Editing a nanobody against an archaeal zinc protease domain protein

The target is a putative ATP-dependent zinc protease domain-containing protein from a Candidatus Bathyarchaeota archaeon.

Target sequence: MRRKKVGLVERVRVSGPKGAFWINAKIDTGSERTSLDSRLTRKIGLGPVLGYVKIRSSHRDTSMKRPVMKIKLDIAGEKFTLNAGINDRSRLRYRAIIGKDVLTAGHFLIDPAKPKPKPIHKKPKP

Starting nanobody, numbered sequentially along the chain: QVQLVESGGGLVQPGRSLRLSCAASGYNFRKNAMAWYRQAPGKQRELVASIDLGGDAIYADSVKGRFTISRDNGKNTVYLQMNSLKPEDTAVYYCNVFLSDYWGQGTQVTVSS

This is the structural model for those sequences.
């Protein structure tokens, strides 16, 4: 019954039909849904778009919609399948965020003192 | 091994309701998104609804407002509440884990006068 720990950033593996990619992902308790940068979708063959979810914009309105795609995710030795949100994260430090959907499903504890993983060599793992 | 067992199908008149259940075993249910698909004779299998880890749902346009997907992680079960059924909803309904290789045998829903 030991709950696994994650830090503020975790090395995760994201898998799709055409391959897999290791990335450092931000652990974000402020996000309801795990999301990925749109540029990753082509590299691992994600798709089709399963549907759209509305996101709450702090600025304008609720008409913004975010496509979702099925992914497989490995984090902290735990495996998940989920409908990840896809958005442009090109100007953000992390191309993936791990939201409450995964954190809750994995029963993770968050340890802010856990060291951040080293930068990734951009080599997809099979 | 993964097992998915659908139930709750049947023959009903238009406008009535059915509730489908899918009992799942052999994997960690709470860590996986679940879906209902359907296939009418001579048609391709199509997504009806999917429910994510946090309980958010996606619906096909043809069923929005009439169908509700839900899950009970304590019972390893996913449900599809189908209200206001139409003849166009006639199909075999399958539940699926988003590992694409794991399907149940399906449950028949027939909506006819």
């Amino acid at each position: 019954m030991r709950r696994k720990k994650v830090g503020l950033v975790e090395r995760v593996r994201v898998s799709g039909p055409k391959g897999a990619f290791w990335i450092n992902a931000k652990i974000d308790t402020g996000s309801e849904r795990t999301s990925l940068d749109s540029r990753l979708t082509r590299k691992i063959g994600l798709g089709p778009v399963l549907g759209y979810v509305k996101i709450r914009s702090s600025h304008r309105d609720t008409s913004m919609k975010r496509p979702v795609m099925k992914i497989k995710l490995d984090i902290a030795g735990e495996k998940f399948t989920l409908n990840a949100g896809i958005n442009d994260r090109s100007r953000l430090r992390y191309r993936a965020i791990i939201g409450k959907d995964v954190l809750t499903a994995g029963h993770f504890l968050i340890d802010p003192a856990k060291p951040k993983p080293k930068p990734i060599h951009k080599k997809p793992k099979p | 091994q993964v097992q998915l067992v659908e139930s709750g199908g049947g023959l009903v008149q238009p406008g009535r309701s059915l509730r489908l259940s899918c009992a799942a075993s052999g994997y960690n249910f709470r860590k996986n998104a679940m879906a209902w698909y359907r296939q009418a004779p001579g048609k391709q299998r199509e997504l009806v609804a999917s429910i994510d880890l946090g309980g958010d749902a996606i619906y096909a346009d043809s069923v929005k407002g009439r169908f509700t997907i839900s899950r009970d992680n304590g019972k390893n079960t996913v449900y599809l509440q189908m209200n206001s059924l139409k003849p166009e909803d006639t199909a075999v309904y399958y539940c699926n884990v988003f590992l694409s290789d794991y399907w149940g045998q399906g449950t028949q829903v027939t909506v006819s006068s």

All structures and outcomes here are computed predictions, and none has been checked by experiment.

The first variant changes K to R at binder position 31 and A to V at 33, both in CDR1, and S to K at 100 in CDR3. It is a much poorer predicted binder. In the starting design, K31 forms a salt bridge with target E78, both K31 and A33 pair their backbones with target strand residue T81, and S100 only grazes target K70. The variant cannot be placed reliably on the target, so no single edit can be blamed.

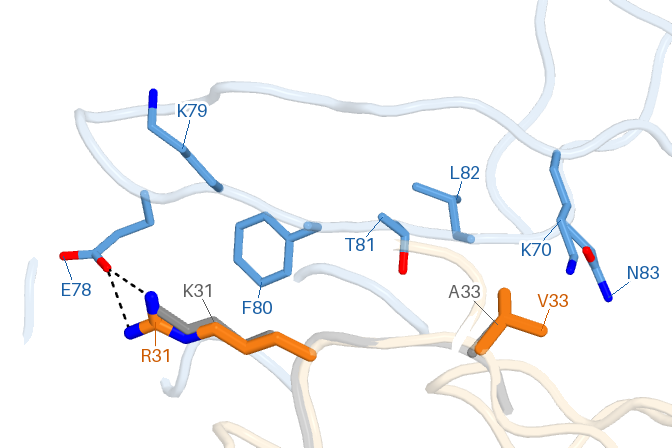
K to R at 31 and A to V at 33 near target E78, T81 and L82, with old side chains gray, new ones orange and target residues blue. Here and below, any dashes link polar atoms that lie close in one sampled model; the discussion ignores those that don't recur across predictions.

Again from the starting design, the next variant combines R to Y at position 30, G to E at 54 in CDR2, and L to R at 99. Predicted affinity decreases sharply. R30 originally hydrogen bonds to target H107 and the backbone of target A105, but the variant's contacts are uncertain. Charge repulsion may contribute, since position 54 lies near target D101 and position 99 near target K70 and K72.

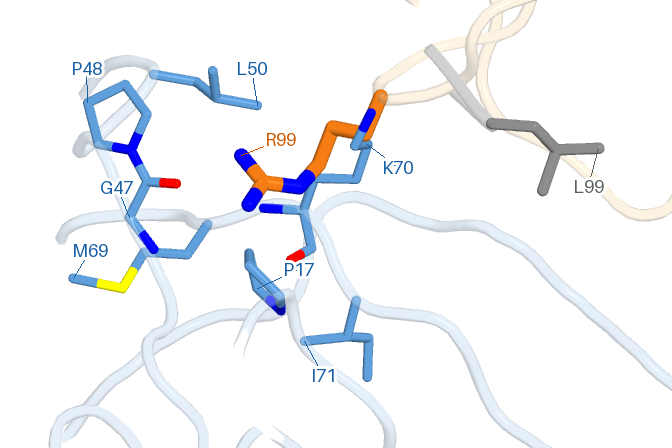
L to R at 99, overlaid on the earlier design's pose, with target L50, M69, K70 and I71.

Changing F to V at position 98 in CDR3 gives a better predicted binder. F98 rests against target L50, K70 and N83. Valine keeps only the K70 packing, and its backbone hydrogen bond moves from target K70 to T81. Binder Y37 gains a hydrogen bond to target K70, and binder L99 now meets target I71, suggesting that a smaller side chain lets its neighbours settle closer. This edit is carried forward.

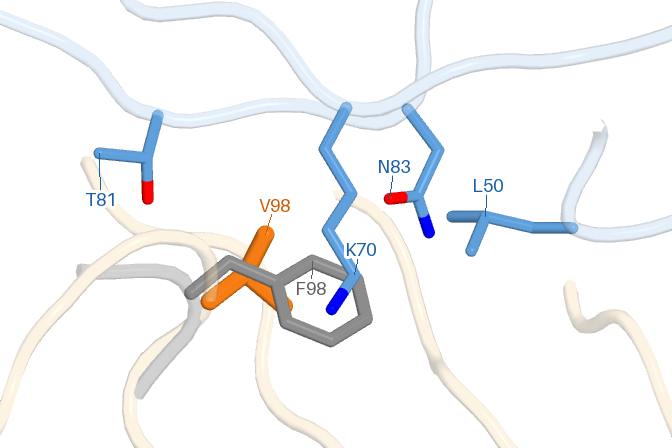
F to V at 98, with target L50, K70, T81 and N83.

At the same position, V to D leaves predicted affinity about the same. D98 forms a salt bridge with target K70 and CDR1 gains contacts, but the new Y37 and L99 interactions disappear, as does the backbone bond from position 98 to target T81. Gains and losses appear to cancel, and valine stays.

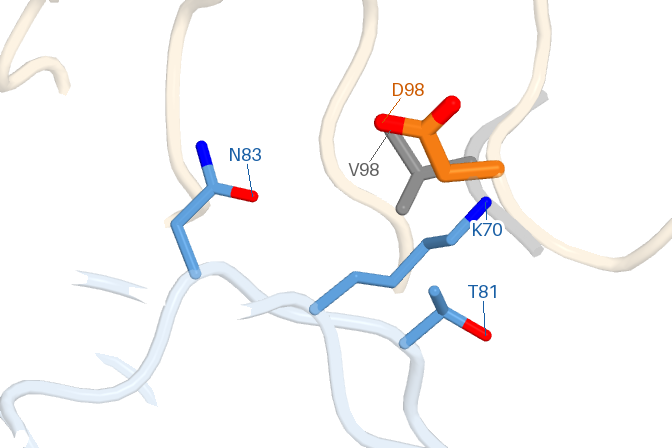
V to D at 98, with target K70, T81 and N83.

The next variant has K to R at position 31, N to Y at 32 and D to V at 56. The predicted effect is strongly negative. In the best design so far, N32 hydrogen bonds to target T81, and D56 in CDR2 forms a salt bridge with target loop residue R33. Valine cannot supply that charge, which is a plausible cost, though there is no dependable model of the complex to confirm it.

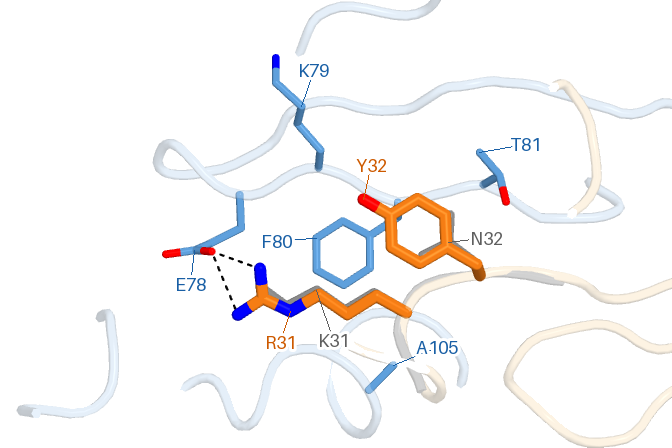
K to R at 31 and N to Y at 32, with target E78, K79, F80 and T81.

Within CDR2, S to G at position 50, G to S at 54 and D to E at 56 are together predicted to be very harmful. E56 preserves the salt bridge with target R33, and S54 lies against target D101. However, glycine gives up the hydrogen bond from S50 to target N83, binder D52 loses its packing with N83, and binder V98 loses its backbone bond to target T81. Keeping a charge pair may not be enough when the fit along the strand loosens.

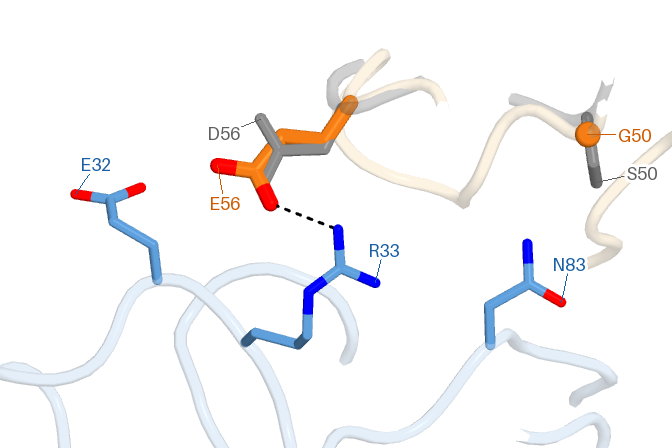
D to E at 56 and S to G at 50, with target E32, R33 and N83.

Combining K to D at position 31, S to G at 50 and L to H at 99 greatly decreases predicted affinity. No clear binding arrangement emerges, so the old contacts are the only guide. Aspartate would put a negative charge beside target E78, glycine removes the hydroxyl that bonds to target N83, and histidine replaces a leucine lying along target K70, I71 and K72. Any of these could matter.

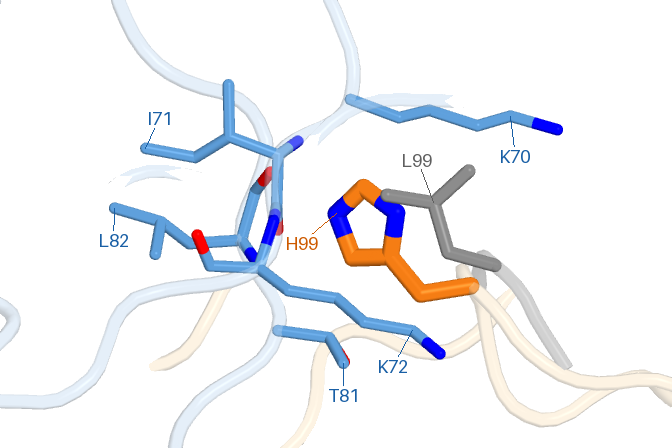
L to H at 99, overlaid on the earlier design's pose, with target K70, I71 and K72.

On its own, A to M at position 33 makes a much poorer predicted binder. Methionine keeps the backbone pairing with target T81 and extends the side-chain contact from target L82 to N83. Meanwhile, binder Y37 loses its hydrogen bond to target K70, and binder S50 and D52 lose theirs to target N83. The longer side chain may disturb its neighbours in this setting.

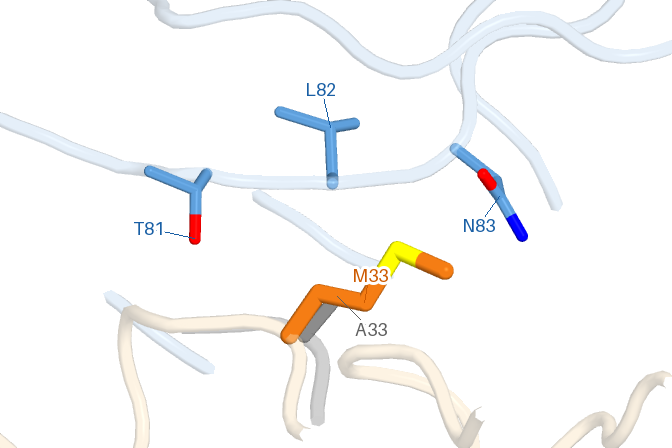
A to M at 33, with target T81, L82 and N83.

G to L at position 54 is predicted to be harmless, with no clear benefit. Glycine hardly reaches target D101, whereas leucine lies against target K100, D101 and T104. There seems to be room for a side chain here, but added contact need not improve a design. The edit is not kept.

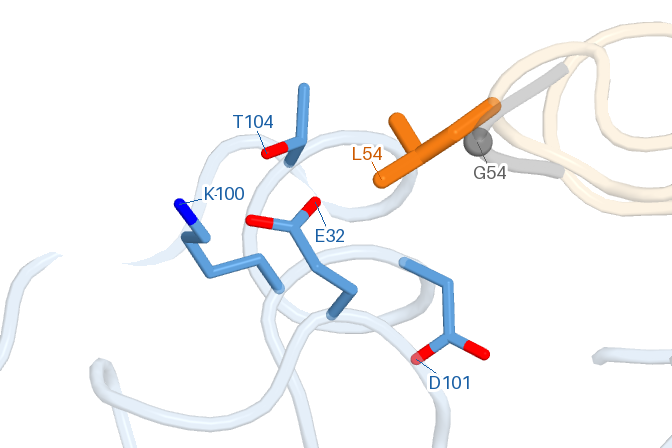
G to L at 54, with target E32, K100, D101 and T104.

The next variant brings together K to R at position 31, A to M at 33 and G to L at 54. Predicted affinity increases. R31 retains the salt bridge with target E78 and the contact with F80, adding packing against target E78 and A105. M33 spans target K70, T81, L82 and N83, and L54 now meets target E32 and R33 as well as D101. Binder L99 gains a backbone hydrogen bond to target K72.

The hydrogen bonds lost with M33 alone are lost here too, so their loss cannot by itself explain that earlier result. The edits appear to depend on one another, and none can take sole credit. All three join V98 in the best design so far.

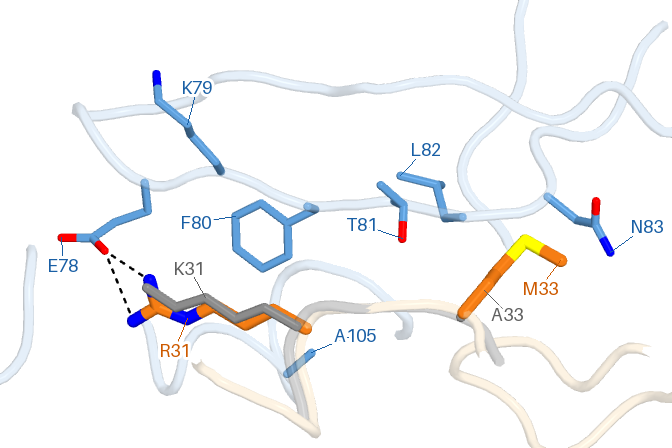
K to R at 31 and A to M at 33, with target E78, F80, T81, L82 and N83.

With L to F at position 53, I to D at 58 and V to F at 98, the predicted effect is strongly negative. F53 keeps leucine's contacts with target L82 and D101 and adds A105, while F98 still meets target K70. D58 gives up isoleucine's contact with target V53, and binder D52, L54 and L99 each lose an interaction. Added aromatic bulk or the loss of a hydrophobic contact could be responsible.

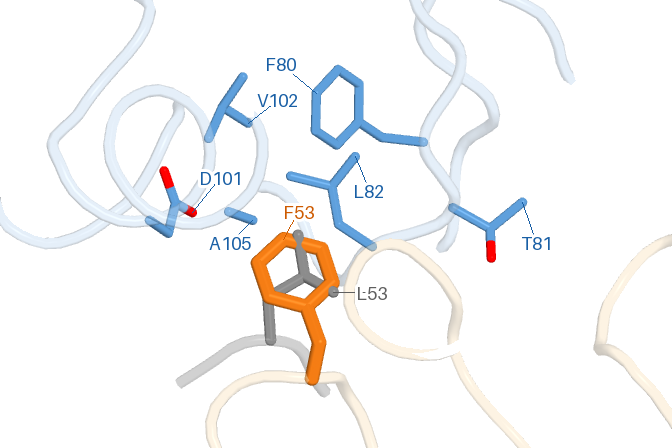
L to F at 53, with target L82, D101, V102 and A105.

R to K at position 30, M to I at 33 and L to A at 53 together give a far poorer predicted binder, whose position on the target is unresolved. Lysine offers fewer hydrogen-bonding options toward target A105 and H107, isoleucine branches close to a backbone that pairs with target T81, and alanine lacks leucine's reach toward target L82. These possible costs cannot be separated.

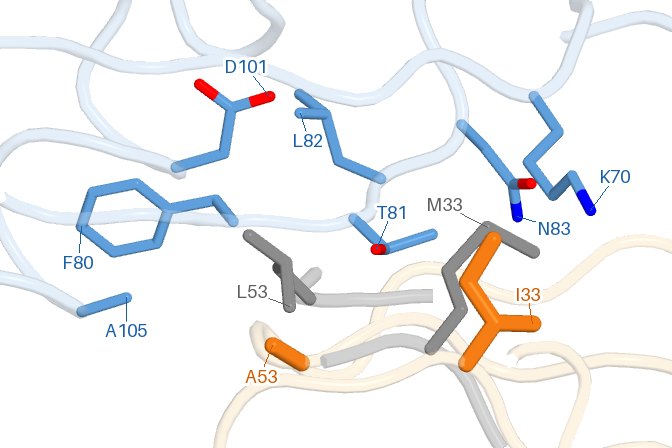
M to I at 33 and L to A at 53, with target T81, L82, N83 and D101.

A to G at position 57 in CDR2 has an essentially neutral predicted effect. Neither residue makes lasting contact with the target. Binder R30 loses its hydrogen bond to the backbone of target A105, apparently at little cost. Alanine is retained.

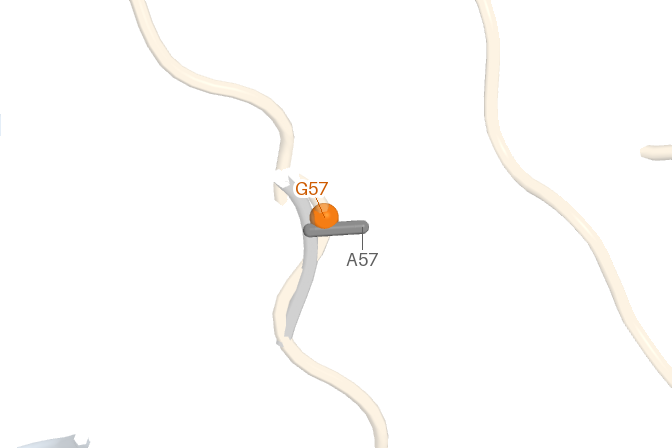
A to G at 57, with no target residue near enough to be drawn.

Another variant changes R to W at position 31, D to P at 56 and V to H at 98. Predicted affinity decreases steeply. Tryptophan and proline cannot form the salt bridges to target E78 and R33, and histidine brings a larger polar ring beside target K70. Losing both charges is a reasonable explanation, but the modelled complex is too uncertain to show it.

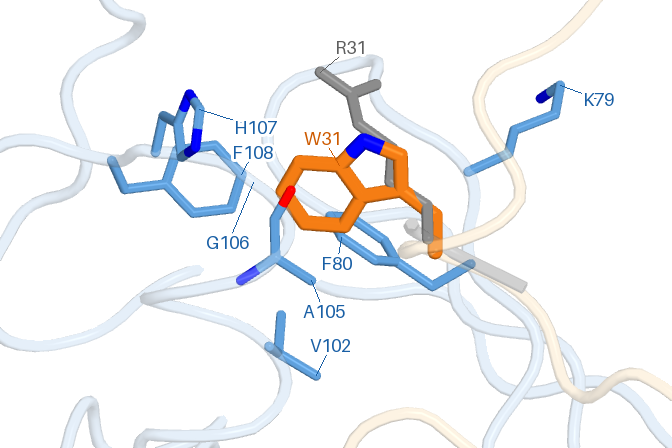
R to W at 31, overlaid on the earlier design's pose, with target F80, A105 and H107.

N to Y at position 32, made alone, is predicted to be helpful. Asparagine hydrogen bonds to target T81, whereas tyrosine lies along target K79, F80 and T81 and hydrogen bonds to the K79 backbone. Its ring probably suits this strand by covering more surface while still allowing a polar contact. The edit is carried forward. R31 and Y32 also appeared in the much poorer variant containing V56, which casts suspicion on that valine, although positions 33 and 54 differed too.

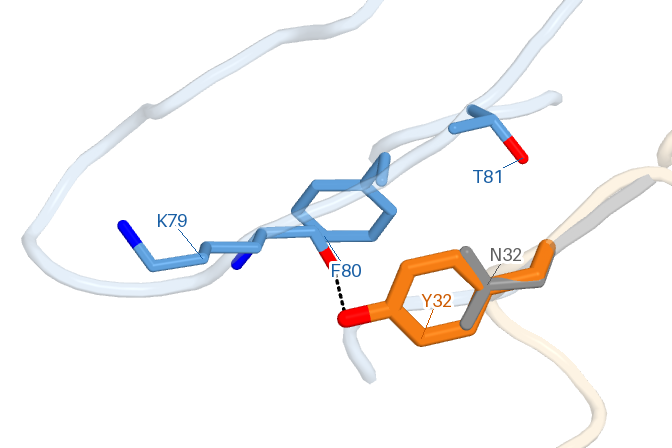
N to Y at 32, with target K79, F80 and T81.

D to W at position 52 in CDR2 is predicted to be very harmful. D52 forms a salt bridge with target R33 and both touches and hydrogen bonds to target N83. With tryptophan, no trustworthy complex is found. Because the edit stands alone, it suggests that this polar site needs a small acidic residue, though it does not separate size from charge.

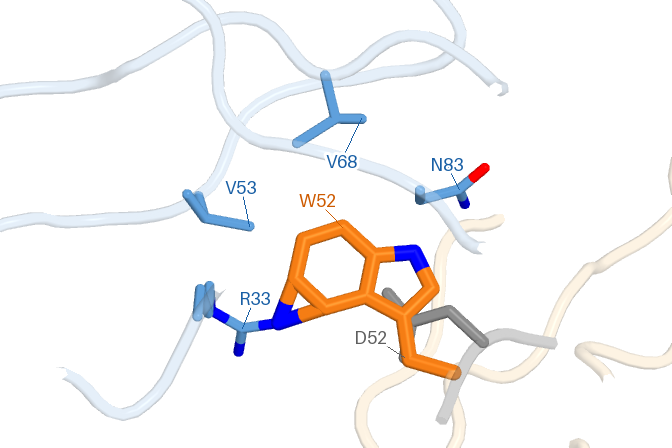
D to W at 52, with target R33, V53, V68 and N83.

S to I at position 50 gives a poorer predicted binder. In the best design so far, serine only brushes target K70. Isoleucine reaches target L50, but binder Y32 and D52 lose their hydrogen bonds to target K79 and N83, and binder D56 loses contact with target V53. The extra bulk may shift the wider interface, and serine stays.

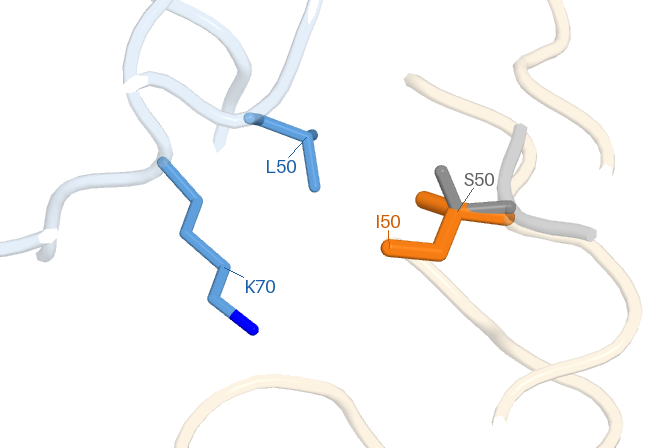
S to I at binder position 50, with target L50 and K70.

The best design overall carries K to R at 31, N to Y at 32, A to M at 33, G to L at 54 and F to V at 98. It is a much better predicted binder than the starting nanobody, and its interface is modelled with confidence.

Final sequence: QVQLVESGGGLVQPGRSLRLSCAASGYNFRRYMMAWYRQAPGKQRELVASIDLLGDAIYADSVKGRFTISRDNGKNTVYLQMNSLKPEDTAVYYCNVVLSDYWGQGTQVTVSS

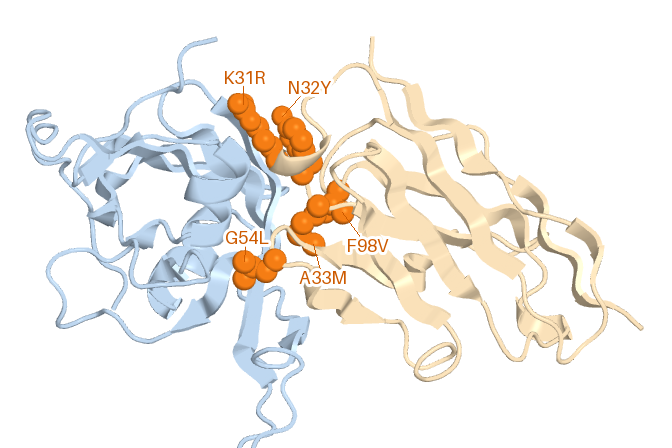
The whole final complex, with the target pale blue, the binder pale orange and side chains that differ from the start as orange spheres.

For this target, the predictions favor a CDR1 whose backbone pairs with target T81 through positions 31 and 33. Around that pairing they favor a positive side chain at 31 facing target E78 and tyrosine at 32 along the strand, with R30 retained beside target H107. Methionine at 33 is favored only in the company of R31 and L54. In CDR2, the preferred design has aspartates at 52 and 56 facing target R33, leucines at 53 and 54 near target D101, and hydrophobic I58 against target V53. In CDR3, a compact valine or aspartate at 98 suits target K70, with L99 lying along target K70 to K72.

The predictions disfavor tryptophan at 52, isoleucine at 50, phenylalanine at 98 and methionine introduced alone at 33. Less certainly, because those edits came in groups, they also argue against glycine at 50 and against removing the charges at 31 and 56.